The target is a helix-turn-helix domain protein from Tautonia.

Target sequence: MNRDVDAYRRVDADCSMPGEAMGSTPIGRVTWRLADIAEALGVSRRALERERSAGRLPKPDLTIGRMPLWRPETIRGWIERGGRP

Starting antibody Fv, numbered sequentially along each chain: VH: EVQLQESGPSLVKPSQTLSLTCSVTGDSSSVPQLSWIRKFPGNKLEYMGYIIIELKDYYHPSLKSRISITRDTSKNQYYLQLNSVTTEDTATYYCASILKNVWGAGTTVTVSS VL: DIVLTQSPATLSVTPGDSVSLSCRASQSIDDDLHWYQQKSHESPRLLIKYSDELLSGIPSRFSGSGSGTDFTLSINSVETEDFGMYFCQQNYLFYYTFGGGTKLEIK

The predicted pose of the binder on its target:
Amino acid sequence: MNRDVDAYRRVDADCSMPGEAMGSTPIGRVTWRLADIAEALGVSRRALERERSAGRLPKPDLTIGRMPLWRPETIRGWIERGGRP
Amino acid sequence: EVQLQESGPSLVKPSQTLSLTCSVTGDSSSVPQLSWIRKFPGNKLEYMGYIIIELKDYYHPSLKSRISITRDTSKNQYYLQLNSVTTEDTATYYCASILKNVWGAGTTVTVSS
Amino acid sequence: DIVLTQSPATLSVTPGDSVSLSCRASQSIDDDLHWYQQKSHESPRLLIKYSDELLSGIPSRFSGSGSGTDFTLSINSVETEDFGMYFCQQNYLFYYTFGGGTKLEIK
């Protein structure tokens, strides 16, 4: 019944509200927003949004409201697959 | 602010392993990614690879099998190892935090018998 | 891999001339193209990021343009301190590469 609650509980609570402020360091977070991925990879956020729109970025591990979130290990897998979802 | 400095041998014999160190001073917490770049005698630059701290020190898989990039967090040092060098690996090697547009001064390595 | 082809390989000019340096990508990289200058015995210096964004402290005689596959660095009225190597660099996704460089030298 409350599977969404269980999925939410697997994500570190500290990532549910962190500011969406550009320029803040995301290092040490359990999950990453798109901007956090961009900083870690050294690419533009615009480039990642294009990959996501084209279906080449992995699906988010969790969505809180309208904020998609990825685990770092999901992004590591994406990189290891050469950018394939 | 953060400063980077390369160190290591200036001369390495063919077939040996080249080992270089990048020392980070200043605000090292602001280096989420560290890159190695080299400049060949013909003024060509090659992006050798980078390490992302948050991905368990993952270095990018486009790097050749001869390259290993690692770090020692207790010393704020990053390492480049290049195995089985040849004279074609003679270059000036830089470490850089490309996200911060910060570069080391570079260290020149000659591979010669 | 994304290959960046710079042309010309060498550009010989007199101070005061205006020049354009070309960088062509083997596939579209949108505007994820950056320009570096490297003088003898110095580390590379970023001039322009994202095709056309001039970094603070870089003289306004430098400008960049282009998107997709064709990019240009322009120097209006070259000064003596501008001679050296110029590299384009892309960071589209994971496989970062440099172009082969253009040497700007005094005629």
């Amino acid at each position: 019944m409350n599977r969404d609650v269980d999925a939410y509980r697997r994500v570190d609570a500290d990532c549910s509200m962190p500011g969406e402020a550009m320029g803040s360091t995301p290092i040490g977070r359990v999950t990453w927003r798109l901007a956090d991925i961009a900083e870690a990879l050294g690419v533009s956020r615009r480039a990642l949004e294009r990959e996501r729109s084209a279906g080449r970025l992995p699906k988010p591990d969790l969505t809180i409201g309208r904020m998609p979130l990825w685990r770092p290990e999901t992004i590591r897998g994406w990189i290891e697959r050469g950018g394939r979802p | 602010e953060v400063q980077l400095q390369e160190s290591g041998p200036s001369l390495v014999k063919p077939s040996q392993t080249l080992s270089l160190t990048c020392s980070v001073t200043g605000d090292s917490s602001s280096v989420p990614q560290l890159s190695w770049i080299r400049k060949f005698p013909g003024n060509k630059l090659e992006y050798m690879g980078y390490i992302i701290i948050e991905l368990k020190d993952y270095y990018h898989p486009s790097l050749k099998s001869r390259i290993s990039i690692t770090r020692d967090t207790s010393k704020n040092q990053y390492y480049l190892q290049l195995n089985s060098v040849t004279t074609e690996d003679t270059a000036t090697y830089y470490c850089a935090s490309i996200l911060k547009n910060v570069w080391g001064a570079g260290t020149t390595v000659t591979v010669s018998s | 891999d994304i290959v960046l082809t710079q042309s010309p390989a060498t550009l010989s000019v007199t101070p005061g001339d205006s020049v354009s340096l070309s960088c062509r990508a083997s596939q579209s990289i949108d505007d994820d193209l950056h320009w570096y200058q490297q003088k003898s015995h110095e580390s590379p210096r970023l001039l322009i990021k994202y095709s056309d964004e001039l970094l603070s402290g870089i003289p306004s005689r430098f400008s960049g343009s282009g998107s997709g596959t064709d990019f240009t660095l322009s120097i209006n009225s070259v000064e003596t301190e501008d001679f050296g190597m110029y590299f384009c660099q892309q960071n589209y996704l994971f496989y970062y590469t440099f172009g082969g460089g253009t040497k700007l030298e005094i005629k």

Every structure and outcome here is computed, and the estimated effects on binding have not been tested by experiment.

## Round 1

We begin with three substitutions: heavy-chain Ile52→Leu and Glu54→Asp, and light-chain Phe94→Leu. In CDR-H2, Ile52 rests against the target's Ala40 and Leu41, and Glu54 against its Trp32. Phe94, in CDR-L3, contacts target Leu41, Trp78, Ile79, Gly82 and Gly83.

The variant underperforms the starting design in silico, and no reliable pose emerges. Conservative changes can still spoil a close fit, but we cannot tell which matters here.

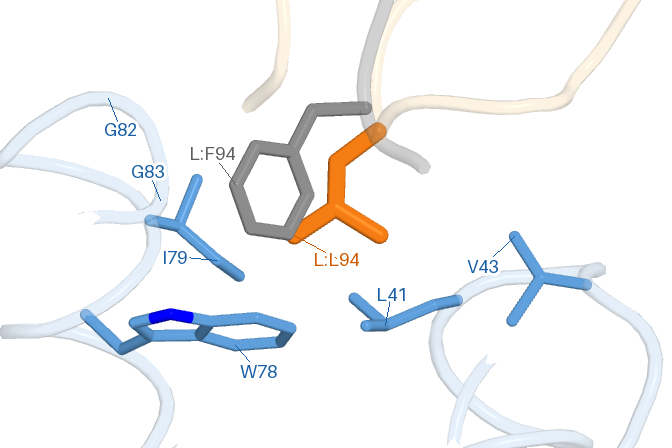
Light-chain Phe94→Leu overlaid on the earlier pose near target Leu41, Trp78 and Ile79, with the old side chain gray, the new one orange and the target blue. Only one of the repeated predictions is pictured each time, with dashes for its possible hydrogen bonds; the text counts only contacts that most of the models share.

## Round 2

Next comes light-chain Tyr96→Met alone. This CDR-L3 tyrosine hydrogen-bonds to the backbone of target Leu41.

In silico, methionine underperforms, and the model cannot place the antibody with confidence. Both the hydroxyl and the ring are gone, and a flexible chain may be a poor replacement for a flat, rigid group.

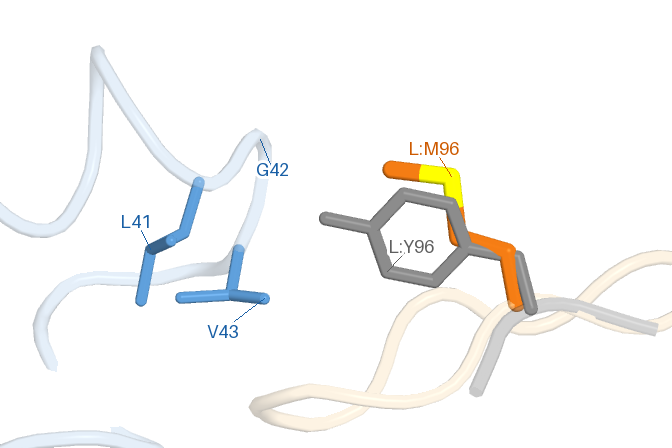
Light-chain Tyr96→Met overlaid on the earlier pose, beside target Leu41, Gly42 and Val43.

## Round 3

This round combines heavy-chain Leu55→Asp and Tyr58→Leu with light-chain Tyr92→Asp. Leu55 touches target Trp32, Pro72 and Arg76, and its backbone hydrogen-bonds to that arginine. Tyr58 lies against target Arg76, Ile79 and Glu80, while Tyr92 only grazes target Arg50 and Glu51.

The combination underperforms in silico, leaving the pose uncertain. Putting a charge against a largely nonpolar patch could be costly, as could losing either ring.

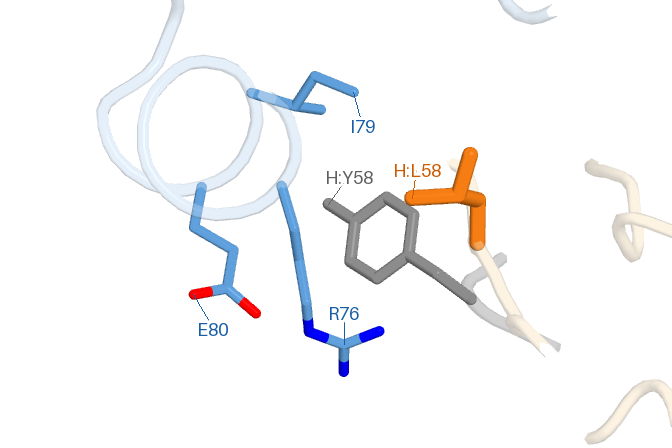
Heavy-chain Tyr58→Leu overlaid on the earlier pose, with target Arg76, Ile79 and Glu80.

## Round 4

Now heavy-chain Leu99→Asn accompanies light-chain Tyr96→Met. Leu99, in CDR-H3, just brushes target Gly42, and Tyr96 makes its bond to the target's Leu41 backbone.

Against the starting design, the pair underperforms in silico and gives no dependable pose. The methionine was unfavorable by itself, so we learn little about the asparagine.

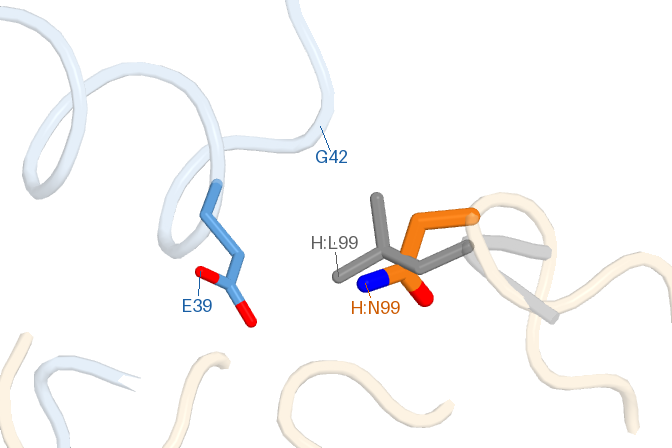
Heavy-chain Leu99→Asn overlaid on the earlier pose, near target Glu39 and Gly42.

## Round 5

Here we have heavy-chain Tyr58→Lys and Leu99→Ser, plus light-chain Leu93→Trp. Tyr58 covers target Arg76, Ile79 and Glu80, Leu99 skims target Gly42, and Leu93 leans on target Glu51.

This set underperforms in silico, with no trustworthy pose. Lysine might be repelled by the target's Arg76, or tryptophan might crowd its neighbors, but neither effect is isolated.

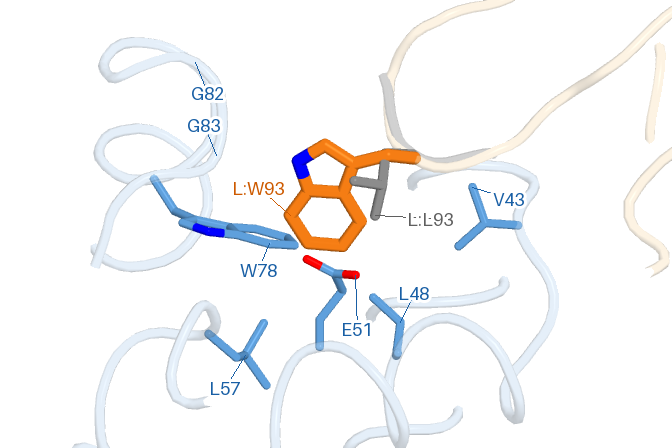
Light-chain Leu93→Trp overlaid on the earlier pose, among target Leu48, Glu51 and Trp78.

## Round 6

Heavy-chain Glu54→Gly removes the side chain that lies against target Trp32, a loop residue.

The variant performs about the same in silico, and we keep the starting design. The pose shifts, and glycine retains only faint contact with the tryptophan. Apparently the glutamate is dispensable in this setting, or the shift compensates for its loss.

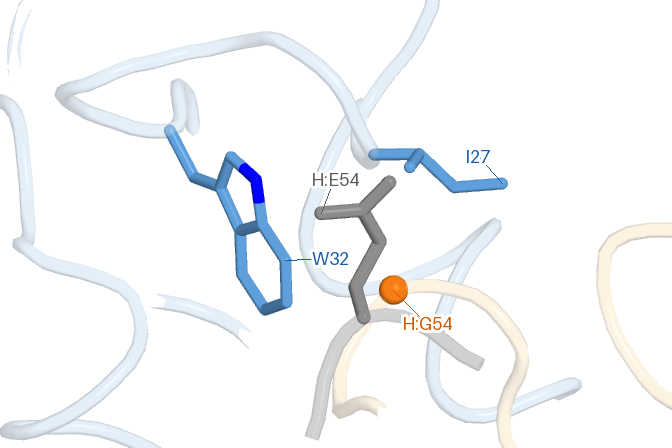
Heavy-chain Glu54→Gly near target Ile27 and Trp32, with the old binder overlaid on the new pose.

## Round 7

Light-chain Phe94→Leu returns, now alone. The phenylalanine sits among target Leu41, Trp78, Ile79, Gly82 and Gly83.

Leucine underperforms in silico, and the pose becomes unreliable. Both residues are hydrophobic, so this patch probably needs the size and flat face of the ring. This substitution could also be enough to explain round 1.

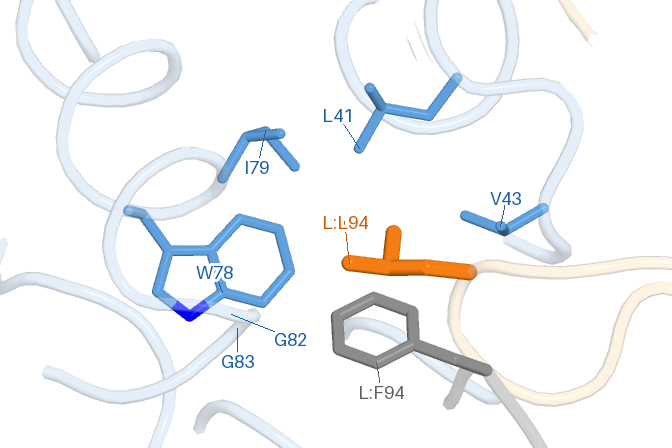
Light-chain Phe94→Leu, with target Leu41, Trp78, Ile79, Gly82 and Gly83.

## Round 8

We turn to heavy-chain Glu54→Leu and Leu99→Pro, with light-chain Asp30→Gln. Glu54 contacts target Trp32, and Leu99 is at the edge of target Gly42. Asp30, in CDR-L1, presses against target Arg50 and forms a salt bridge with it.

Together they underperform in silico, without a convincing pose. Glutamine cannot supply the charge for that bridge, and proline may distort CDR-H3, though any of the three could be responsible.

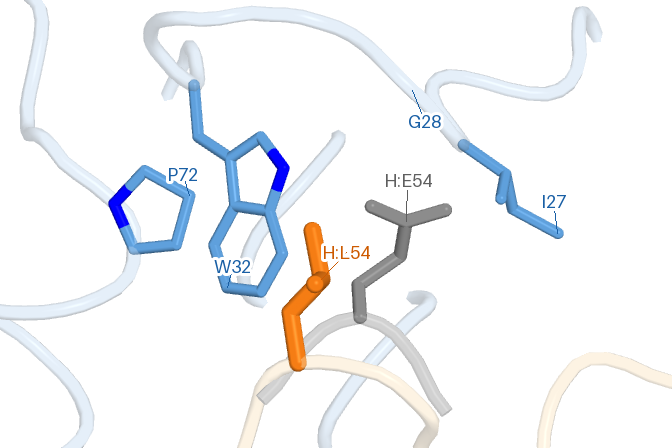
Heavy-chain Glu54→Leu overlaid on the earlier pose, near target Ile27, Trp32 and Pro72.

## Round 9

Heavy-chain Leu99→Val shortens the side chain that lightly touches target Gly42.

It underperforms in silico, and the antibody's placement is uncertain. So slight a contact does not explain the result. Perhaps valine's branching next to the backbone disturbs the loop.

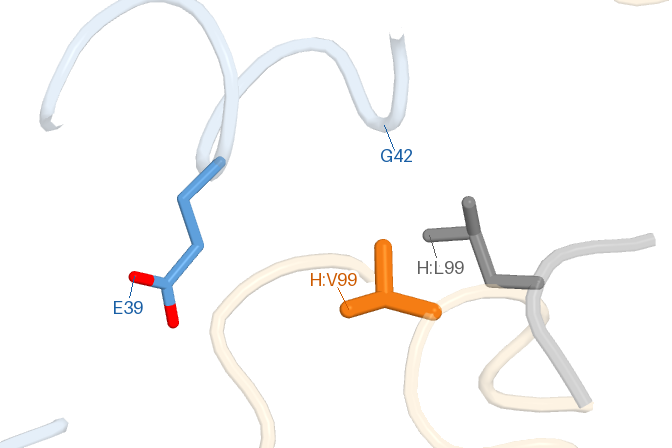
Heavy-chain Leu99→Val, with target Glu39 and Gly42.

## Round 10

With heavy-chain Ile52→Tyr, a ring replaces the side chain nestled against target Ala40 and Leu41, both in a helix.

Tyrosine underperforms isoleucine in silico, yielding no credible pose. The likely reading is that there is too little room here for a large aromatic group.

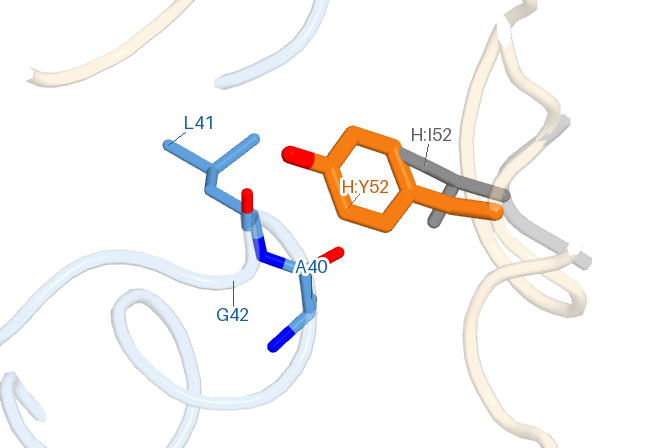
Heavy-chain Ile52→Tyr overlaid on the earlier pose, beside target Ala40, Leu41 and Gly42.

## Round 11

Light-chain Asp31→Gln neutralizes a CDR-L1 residue that forms a salt bridge with target Arg46.

This variant outperforms the starting design in silico and becomes the best design so far. The glutamine hardly reaches Arg46, but the pose moves. Light-chain Tyr92 gains a hydrogen bond to target Arg50, and light-chain Tyr96 now lies against target Gly42 and bonds to its backbone. Meanwhile, light-chain Asp32 loses its salt bridge to Arg50, and heavy-chain Leu55 stops packing against target Arg76.

The benefit may come from this repositioning. An exposed salt bridge can be worth little, since water competes for both charges.

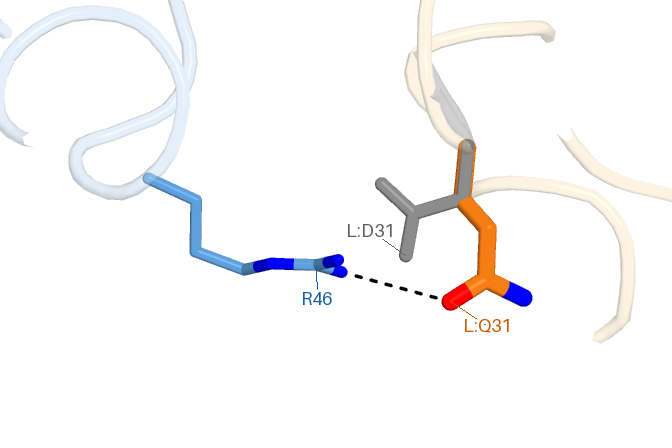
Light-chain Asp31→Gln beside target Arg46, with the old binder overlaid on the new pose.

## Round 12

Keeping Gln31, we add light-chain Tyr95→Trp and Tyr96→Trp. Tyr95 has no lasting target contact. Tyr96 rests on target Gly42 and hydrogen-bonds to the target backbone there and at Leu41.

The pair outperforms the best design so far in silico, and both are carried forward. Trp95 makes no steady contact either, while Trp96 stays against Gly42 without the hydrogen bonds. As the pose shifts, heavy-chain Gln33 trades its backbone partner from target Leu41 to Glu39 and packs against Leu41. Heavy-chain Leu55 regains its packing with target Arg76, and light-chain Tyr92 lets go of target Arg50.

Recalling the methionine, we can infer that light-chain position 96 needs a ring more than a hydroxyl: glycine leaves the backbone open to a flat face. Still, Trp95 may contribute indirectly.

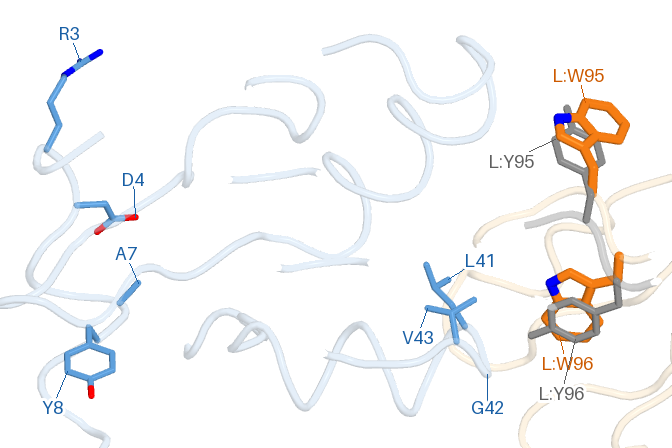
Light-chain Tyr95→Trp and Tyr96→Trp, with target Tyr8, Leu41, Gly42 and Val43.

## Round 13

On this new background come heavy-chain Glu54→Gly and Asp57→Thr. Glu54 now contacts target Ala40 as well as Trp32, and Asp57 has no consistent target partner.

The variant underperforms by a wide margin in silico, with no reliable pose. Glycine was tolerated earlier, so either the glutamate matters more in the shifted interface or the threonine unsettles CDR-H2.

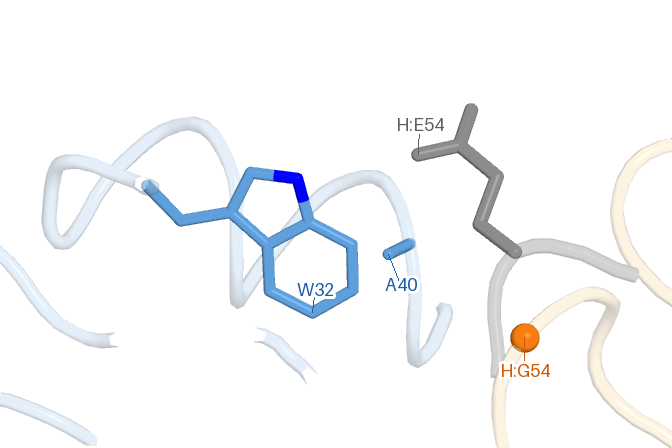
Heavy-chain Glu54→Gly overlaid on the earlier pose, with target Trp32 and Ala40.

## Round 14

Heavy-chain Lys56→Gly is paired with light-chain Asn91→Ser. Lys56 brushes target Glu73 and Arg76, and Asn91 hydrogen-bonds to the backbone of target Gly42.

In silico, this pair heavily underperforms the round 12 design, and its pose is unresolved. Serine may be too short for the bond, or glycine may loosen CDR-H2.

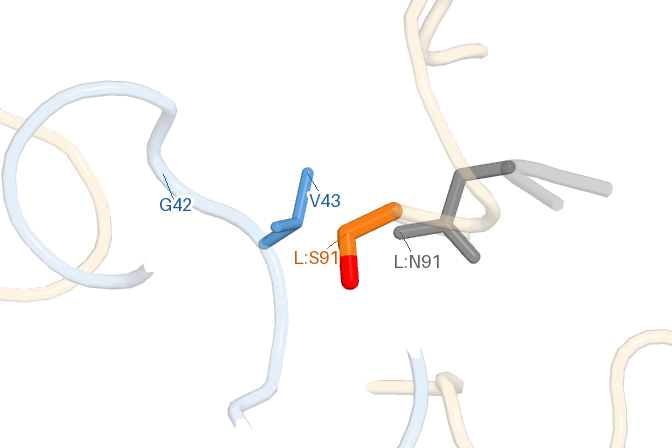
Light-chain Asn91→Ser, beside target Gly42 and Val43.

## Round 15

Here the substitutions are heavy-chain Pro32→Arg, Ile53→Lys and Leu99→Asn. Pro32, in CDR-H1, only grazes target Glu39 and Ala40. Ile53 has no steady target contact, and Leu99 skims target Gly42.

The trio outperforms the best design so far in silico, and we keep all three. Arg32 lies along target Glu39 and forms a salt bridge with it. Asn99 just reaches that glutamate, and Lys53 finds no stable partner. Elsewhere, heavy-chain Leu55 gains contact with target Leu41, and light-chain Trp96 with target Val43.

Pairing a long, positive side chain with the acidic helix residue is a plausible explanation, although the three substitutions cannot be credited separately.

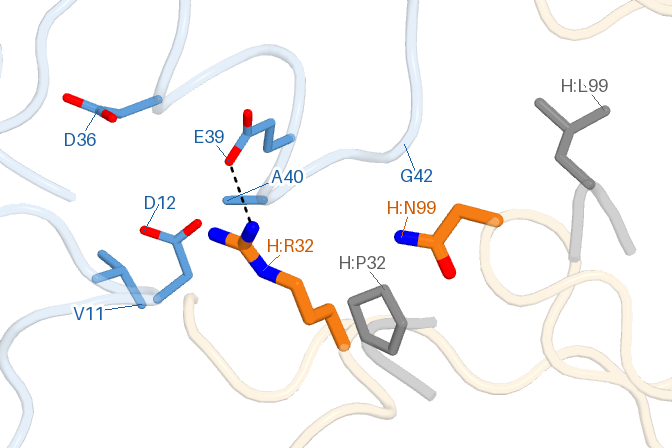
Heavy-chain Pro32→Arg and Leu99→Asn, with target Asp36, Glu39, Ala40 and Gly42.

## What the predictions favor

The round 15 design is the overall best. It far outperforms the start in silico, with a moderately confident predicted interface. It carries heavy-chain Arg32, Lys53 and Asn99, and light-chain Gln31, Trp95 and Trp96.

Final sequence: VH: EVQLQESGPSLVKPSQTLSLTCSVTGDSSSVRQLSWIRKFPGNKLEYMGYIIKELKDYYHPSLKSRISITRDTSKNQYYLQLNSVTTEDTATYYCASINKNVWGAGTTVTVSS VL: DIVLTQSPATLSVTPGDSVSLSCRASQSIDQDLHWYQQKSHESPRLLIKYSDELLSGIPSRFSGSGSGTDFTLSINSVETEDFGMYFCQQNYLFWWTFGGGTKLEIK

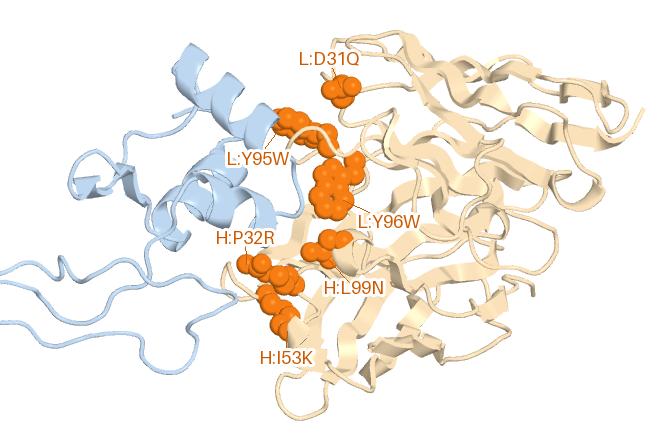
The final complex, with the target pale blue, the binder pale orange and the side chains that differ from the start as orange spheres.

The predictions favor aromatic rings in CDR-L3: Phe94 against target Trp78 and Ile79, and Trp96 over target Gly42 and Val43. On the heavy chain, they favor keeping compact Ile52, nonpolar Leu55 against target Trp32, Leu41 and Pro72, and Tyr58 across target Arg76, Ile79 and Glu80, though the last two were only changed in combinations.

The target backbone from Glu39 to Gly42 suits amide side chains, here heavy-chain Gln33 and light-chain Asn91. The modeled charge pairs are heavy-chain Arg32 with target Glu39, and light-chain Asp30 with target Arg46 and Arg50. Next door, neutral Gln31 is preferred to another acid, and it hydrogen-bonds to Arg46 in the final model.

The clearest things to avoid are leucine at light-chain 94, methionine at light-chain 96, tyrosine at heavy-chain 52 and valine at heavy-chain 99. The predictions also argue against pairing heavy-chain Gly54 with Thr57, or heavy-chain Gly56 with light-chain Ser91.